Designing a minibinder against an ArsR-type protein

How does a small protein hold on to a long, oily surface interrupted by charged and polar groups? That is the problem posed by this site on an HTH arsR-type domain-containing protein from Actinomycetota, whose helices display leucines and aromatic rings alongside acidic residues. The binder has 77 residues and meets the site with two helices.

Target sequence: MVHHQFAALGDPTRLAFVERLARGPTSVGELAAPTALSLPAVLKHVRVLEDAGLVTTVKRGRIRECRLRDDALVAVAAWTAHQQALWSARLDALGTLLEET

Starting binder sequence: GDEEKAEKKRIKKEVIKARKELRPKVEITLANLHAAIIAFAANGTGDDEVMANVAKLAEYQKELDSLVGILETRLLQ

Backbone model:
């Protein structure tokens, strides 16, 4: 069960990064520049986005380039459909238990 | 006795009602979240809407856990 996109977007900093990356790829350093966060803290956020399948990174010499995945919207749609099924199952299970009272 | 049975029936009616009300809230919130994430990825807008719907799902999970707990401790003895 993949909940990583949901958790990955539940943070204002990570939402701001995705907003910037929607305009095109950039470096981790440039993502960090408008923030008060240390570079290691920014990298931690970027890794959460990458693990959730929303972002990829490529190291080009000293620079780590970040970009939105081409299929990020497909992953979000799949996650949403999975969440809808999961919630439906949870509510149906509660209904079954209520019938046993 | 009769008073205990009446109280369990009242609690059961409240859990049934809460479950009925929760389903459409979850469904609407997930649809809004899906649309908000797509709009954010396409246009860079609507981050507040994403955050609001994430918070609502967390709230609904707590509500669901509470209803299961009530059912298990008060109704399913």
């Amino acid at each position: 069960m993949v909940h990583h996109q949901f958790a990955a977007l539940g943070d204002p900093t990570r939402l701001a990064f995705v907003e910037r990356l929607a305009r095109g790829p950039t470096s981790v350093g440039e993502l960090a520049a408008p923030t008060a966060l240390s570079l290691p803290a920014v990298l931690k956020h970027v890794r959460v986005l990458e693990d959730a399948g929303l972002v990829t990174t490529v190291k080009r010499g000293r620079i780590r380039e970040c970009r939105l995945r081409d299929d990020a919207l497909v992953a979000v749609a799949a996650w949403t459909a999975h969440q809808q099924a999961l919630w439906s199952a949870r509510l149906d299970a509660l209904g079954t238990l209520l019938e046993e009272t | 006795g009769d008073e205990e049975k009446a109280e369990k029936k009242r609690i059961k009616k409240e859990v049934i009602k809460a479950r009925k009300e929760l389903r459409p809230k979850v469904e609407i919130t997930l649809a809004n979240l899906h649309a908000a994430i797509i709009a954010f990825a396409a246009n860079g807008t609507g981050d507040d809407e994403v955050m609001a719907n994430v918070a609502k799902l967390a709230e609904y999970q707590k509500e669901l856990d509470s209803l299961v707990g009530i059912l298990e401790t008060r109704l399913l003895q």

All structures and outcomes here are computed predictions, not measurements. Each round mutates the running best binder, initially the starting design, and is compared with it. Mutations carry forward only where stated.

Round 1 changes aspartate 47 to arginine in the binder's second helix, where the aspartate touches target Leu15. Is this predicted to hurt or help binding?

Result: Neither. The arginine reaches target Leu15 and Ala16 and forms a salt bridge with Glu19. These contacts bring no clear gain, perhaps because water competes for the charges.

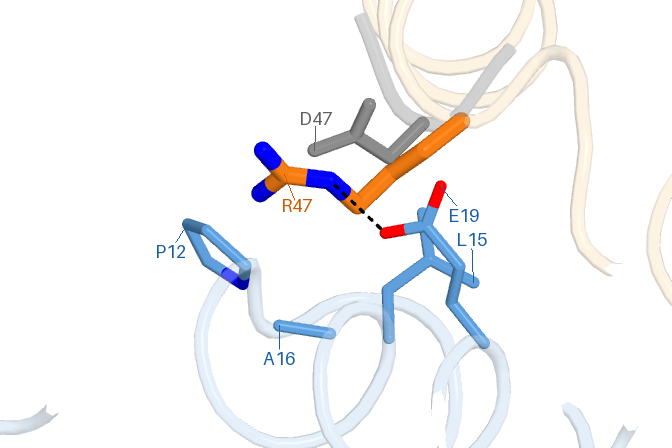
Aspartate 47 to arginine near target Leu15, Ala16 and Glu19, with the old side chain gray, the new one orange and target residues blue. Only one of the repeated predictions is pictured each time, with dashes for its possible hydrogen bonds; the text counts only contacts that most of the models share.

Round 2 changes leucine 22 to lysine in the first helix, where the leucine rests against target Leu91. If built, would this variant be expected to beat the running best?

Result: Probably not; it would fall far short. No reliable bound arrangement emerges. A likely reason is the cost of pressing a charge against a hydrocarbon side chain.

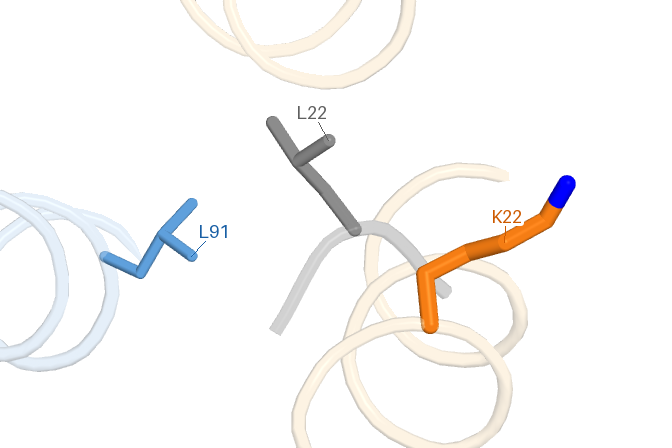
Leucine 22 to lysine beside target Leu91.

Round 3 changes valine 26 to glutamate one turn along, where the valine contacts target Trp87. Does this variant outperform the running best in predicted binding?

Result: No, it underperforms. The binder cannot be placed with confidence. A carboxylate probably loses favorable contact with water beside the tryptophan ring and gains little in return.

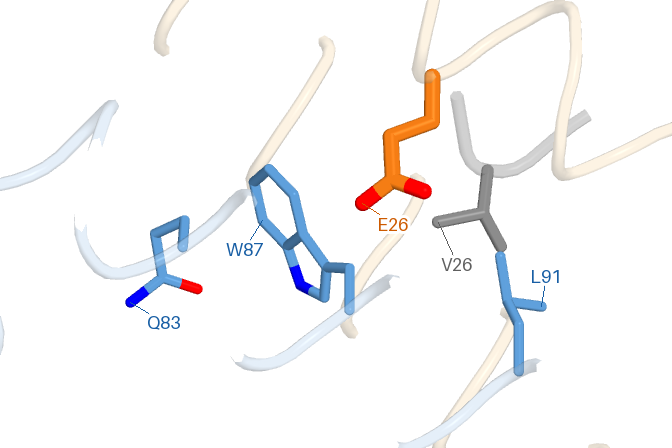
Valine 26 to glutamate near target Gln83, Trp87 and Leu91.

Round 4 changes lysine 12 to glutamate early in the first helix. The lysine lies against target Leu98 and Thr101, hydrogen bonding to both backbones and to the threonine side chain. Does this hurt or help modelled binding?

Result: It hurts. The new contacts are uncertain, but glutamate cannot donate hydrogen bonds to backbone carbonyls as lysine does, which may explain the loss.

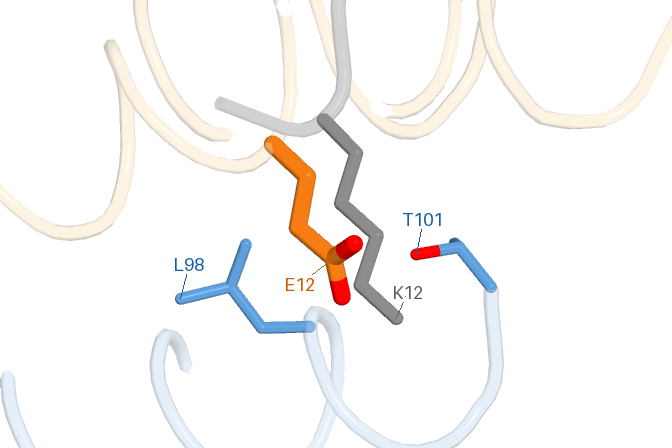
Lysine 12 to glutamate near target Leu98 and Thr101.

Round 5 combines arginine 23 to asparagine, leucine 30 to methionine and leucine 76 to valine. The arginine touches target Leu91 and pairs with Asp92. Binder Leu30 meets target Gln83 and Gln84, while binder Leu76 meets target Leu97, Glu100 and Thr101. Would this variant be expected to bind better than the running best?

Result: Probably not; it would fall short. Its placement on the target is unresolved. Losing the salt bridge could matter, but the three effects cannot be separated.

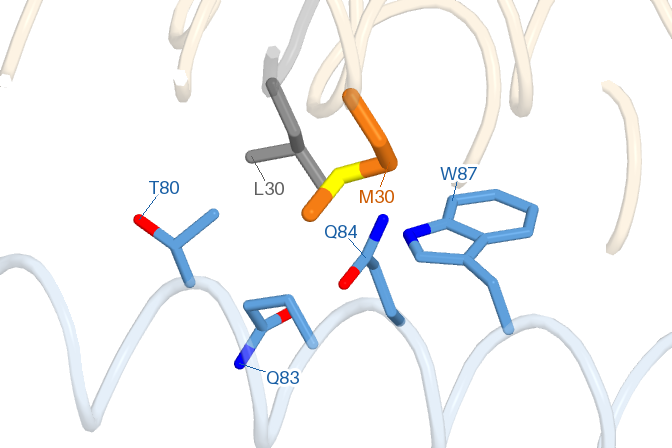
Leucine 30 to methionine near target Thr80, Gln83, Gln84 and Trp87.

Round 6 changes methionine 51 to tyrosine in the second helix, where the methionine covers target Pro12 and Leu15. Is this variant predicted to outperform the running best?

Result: No, they perform alike. The tyrosine keeps only target Leu15. Elsewhere, contacts come and go, including a new hydrogen bond from binder His34 to target Thr80, and the changes may cancel.

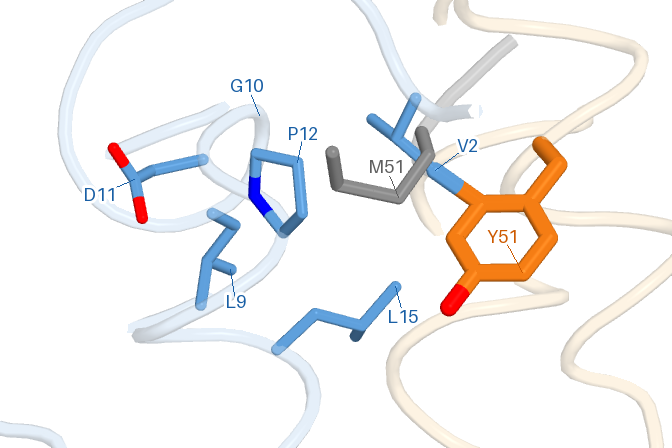
Methionine 51 to tyrosine near target Gly10, Asp11, Pro12 and Leu15.

Round 7 changes isoleucine 37 to leucine, at a first-helix position touching target Val76. Does this hurt or help predicted binding?

Result: Neither. Leucine keeps the same contact, suggesting that either of these equally sized hydrocarbon side chains fits.

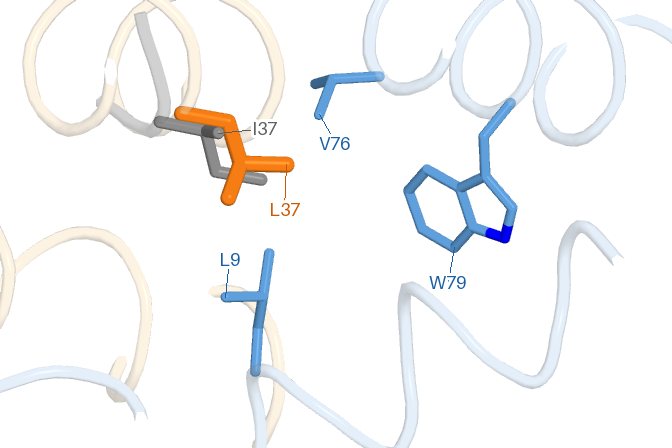
Isoleucine 37 to leucine near target Leu9, Val76 and Trp79.

Round 8 changes leucine 30 to phenylalanine in the first helix, where the leucine lies along target Gln83 and Gln84. If made, would this variant be expected to beat the running best?

Result: Probably not; they would be even. The ring adds target Thr80 and Trp87, but other binder residues lose contact with target Leu15, Trp79 and Thr80. The extra bulk seems to trade one set of contacts for another.

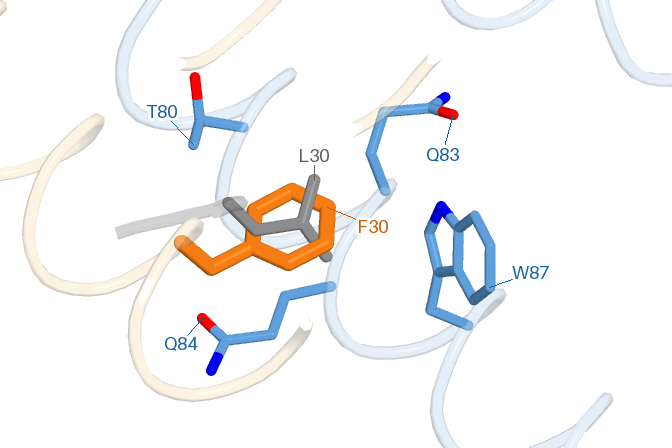
Leucine 30 to phenylalanine near target Thr80, Gln83, Gln84 and Trp87.

Round 9 changes phenylalanine 40 to leucine late in the first helix, where the ring sits against target Leu15, Val18 and Glu19. Does this variant outperform the running best in modelled binding?

Result: Yes, it outperforms, and it becomes the running best. Leucine keeps the same partners. Binder His34 gains a hydrogen bond to target Thr80 and binder Val54 reaches target Gly10, although binder Ala41 draws away from target Leu73. The smaller side chain may let the helices settle more comfortably.

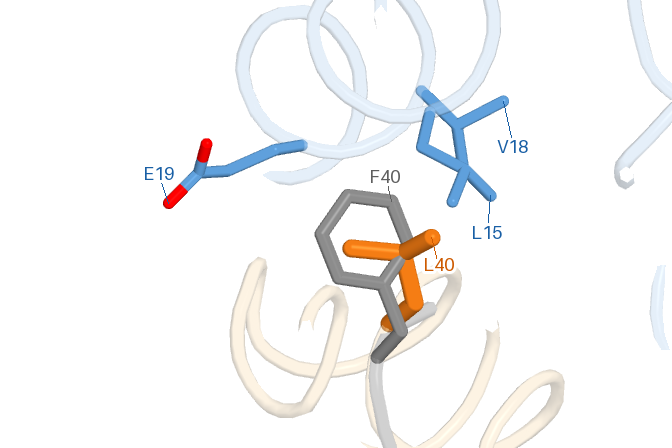
Phenylalanine 40 to leucine against target Leu15, Val18 and Glu19.

Round 10 combines aspartate 47 to arginine, valine 54 to phenylalanine and leucine 71 to valine, all in the second helix. On the target, the aspartate now sits near the like-charged Glu19, the valine touches Gly10, and the leucine meets Leu97, Leu98 and Thr101. Does the combination hurt or help predicted binding?

Result: It helps greatly, and all three mutations carry forward. The arginine forms a salt bridge with target Glu19, the phenylalanine nestles among target Phe6, Leu9, Gly10 and Trp79, and the new valine keeps target Leu97 and Leu98. Filling a hydrophobic pocket and relieving repulsion may both contribute, though the arginine alone makes no clear difference in round 1.

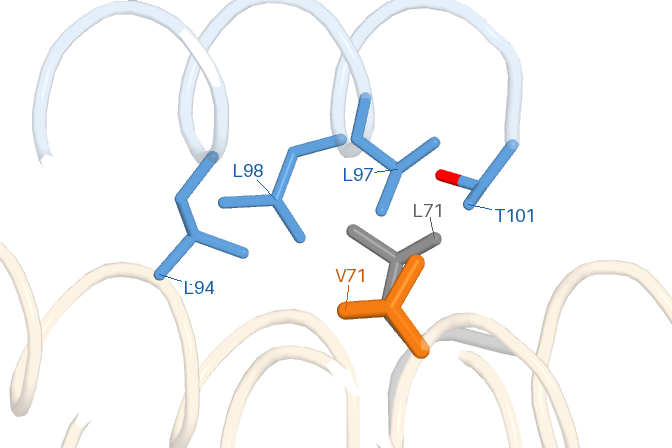
Leucine 71 to valine near target Leu94, Leu97, Leu98 and Thr101.

Round 11 changes leucine 30 to histidine. The leucine now touches target Gln83, Gln84 and Trp87. If built, would this variant be expected to beat the running best?

Result: Probably not; it would fall short. Histidine keeps those neighbors, but binder Leu57 loses target Trp87. Since phenylalanine is tolerated in round 8, polarity is a likelier cause than ring size.

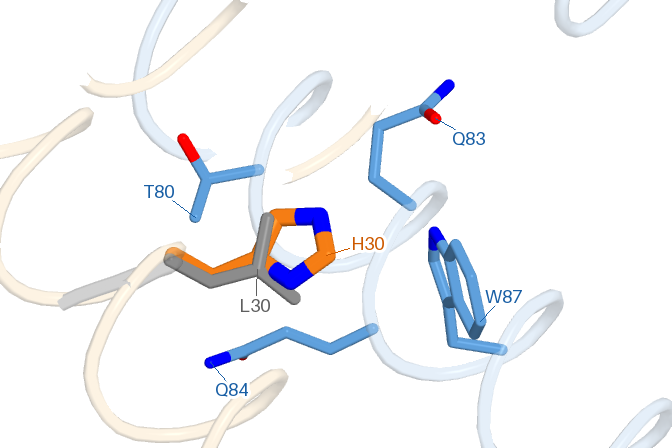
Leucine 30 to histidine near target Gln83, Gln84 and Trp87.

Round 12 changes leucine 76 to histidine at the end of the second helix, where the leucine meets target Leu97, Glu100 and Thr101. Is this variant predicted to outperform the running best?

Result: No, they perform alike. Histidine makes no lasting contact with the target, so the packing at this tip appears to contribute little.

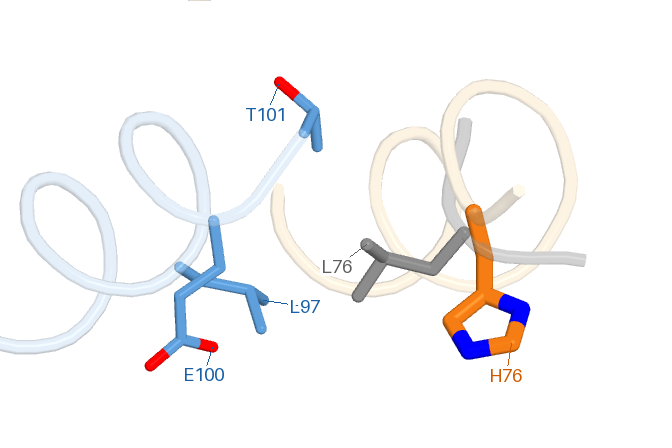
Leucine 76 to histidine near target Leu97, Glu100 and Thr101.

Round 13 combines arginine 19 to phenylalanine, valine 26 to tryptophan and leucine 40 to arginine in the first helix. Binder Arg19 lies along target Leu91, Leu94 and Gly95, hydrogen bonds to the Leu91 backbone and pairs with Asp92. The valine touches target Trp87, and the leucine touches target Leu15, Val18 and Glu19. Do these mutations hurt or help computed binding?

Result: They hurt badly, leaving no dependable model of the complex. Lost polar bonds, crowding and a buried charge are all plausible causes, and none can be singled out.

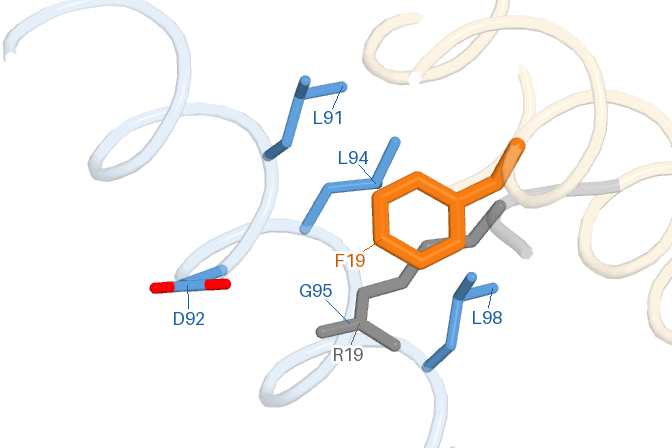
Arginine 19 to phenylalanine near target Leu91, Asp92, Leu94 and Gly95.

Round 14 changes phenylalanine 54 to serine. The ring sits among target Phe6, Leu9, Gly10 and Trp79. Would this variant be expected to bind better than the running best?

Result: Probably not; it would fall short. Serine finds no consistent partner on the target. This single mutation supports the idea that filling the pocket with a large nonpolar group is useful.

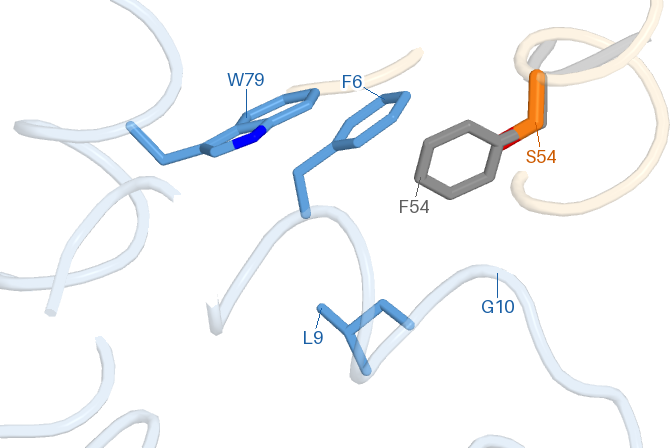
Phenylalanine 54 to serine near target Phe6, Leu9, Gly10 and Trp79.

Round 15 changes leucine 40 to alanine, where the leucine covers target Leu15, Val18 and Glu19. Does this variant outperform the running best in predicted binding?

Result: No, it underperforms by a wide margin. Alanine only grazes target Glu19, while binder Ile37 and Ile38 lose target Trp79 and Val76, respectively. Although leucine improves on the larger phenylalanine, alanine is apparently too small to fill the space.

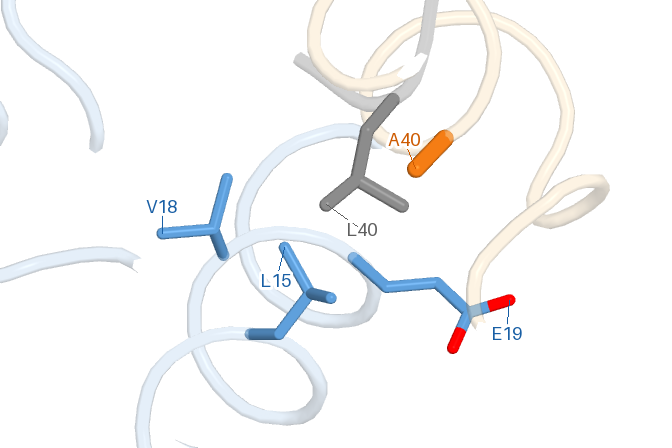
Leucine 40 to alanine near target Leu15, Val18 and Glu19.

Round 16 changes leucine 40 to asparagine, at the same patch of target Leu15, Val18 and Glu19. Is this predicted to hurt or help binding?

Result: It hurts greatly. Asparagine hydrogen bonds to target Glu19 but abandons Leu15 and Val18. Binder Met51 gains contacts, while packing against target Val76, Trp79 and Trp87 thins. Asparagine is close to leucine in size, so the position probably needs hydrophobic character as well.

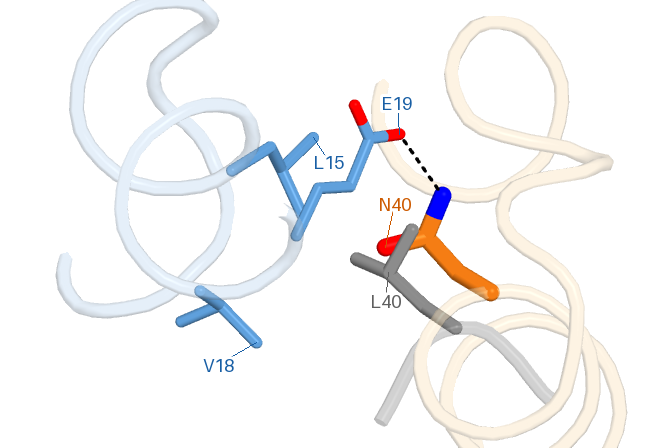
Leucine 40 to asparagine near target Leu15, Val18 and Glu19.

Round 17 changes alanine 41 to valine late in the first helix. The alanine only brushes target Val18, Ala22, Leu68 and Leu73. If built, would this variant be expected to beat the running best?

Result: Most likely, yes, and the mutation carries forward. Valine makes firm contact with target Leu73, although binder Ile38 loses target Val76. The added methyl groups probably occupy a hydrophobic gap that alanine leaves open.

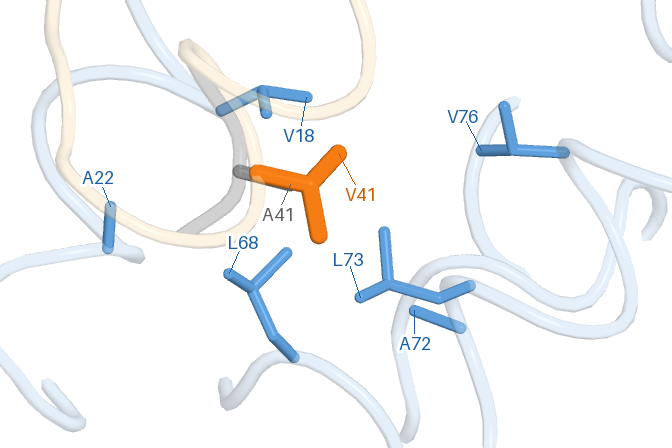
Alanine 41 to valine among target Val18, Ala22, Leu68 and Leu73.

Round 18 changes histidine 34 to lysine in the first helix. The histidine touches target Val76, Ala77 and Thr80 and hydrogen bonds to the threonine. Is this variant predicted to outperform the running best?

Result: No, they perform alike. Lysine touches only target Thr80, without the hydrogen bond, and binder Phe54 loses target Phe6. The contacts do not explain why these losses cost so little.

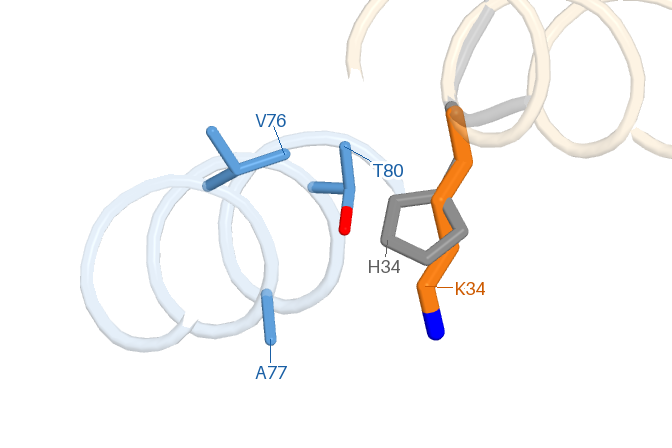
Histidine 34 to lysine near target Val76, Ala77 and Thr80.

Round 19 changes leucine 67 to alanine in the second helix, where the leucine leans on target Leu94. Does this hurt or help modelled binding?

Result: Neither. Alanine scarcely reaches target Leu94, but binder Val15, Arg19 and Leu64 also cover that residue in the running best and may be enough.

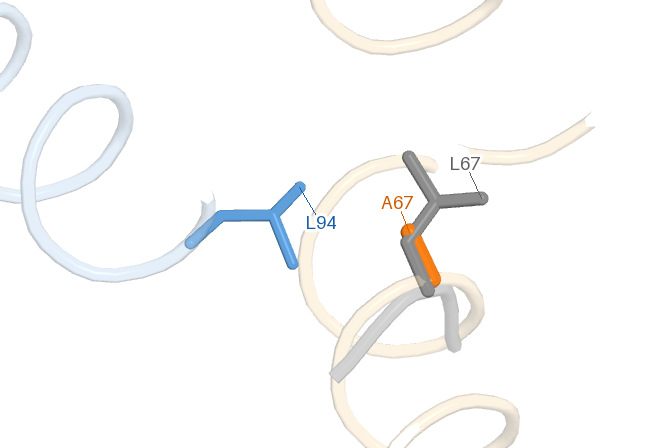
Leucine 67 to alanine beside target Leu94.

The best design overall comes from round 17 and is predicted to bind far better than the start. It carries phenylalanine 40 to leucine, alanine 41 to valine, aspartate 47 to arginine, valine 54 to phenylalanine and leucine 71 to valine.

Final binder sequence: GDEEKAEKKRIKKEVIKARKELRPKVEITLANLHAAIIALVANGTGRDEVMANFAKLAEYQKELDSLVGIVETRLLQ

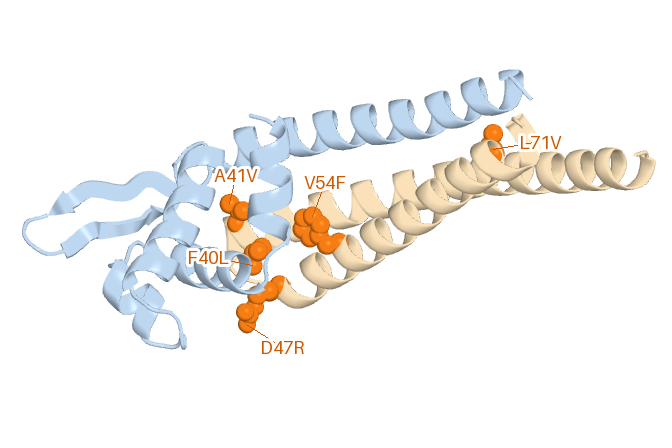
The whole final complex, with the target pale blue, the binder pale orange and side chains that differ from the start shown as orange spheres.

For this target, the predictions favor nonpolar side chains sized to each hollow. Binder position 40 does best with leucine against target Leu15 and Val18, position 41 with valine against target Leu73, and position 54 with phenylalanine beside target Phe6 and Trp79. Binder positions 22, 26 and 30 favor hydrophobic residues along target Trp87 and Leu91.

Around this core, the predictions favor keeping binder Lys12 as a hydrogen bond donor to the target's tail. The best design also pairs binder Arg19 and Arg23 with target Asp92, and binder Arg47 with target Glu19, though no single mutation establishes a benefit from those salt bridges. Binder positions 34, 37, 51, 67 and 76 tolerate the individual replacements tried.

The binder changes that the predictions disfavor are lysine at 22, glutamate at 12 or 26, histidine at 30, and small or polar side chains at 40 or 54. At position 40 in particular, a new hydrogen bond is not predicted to make up for lost hydrophobic packing.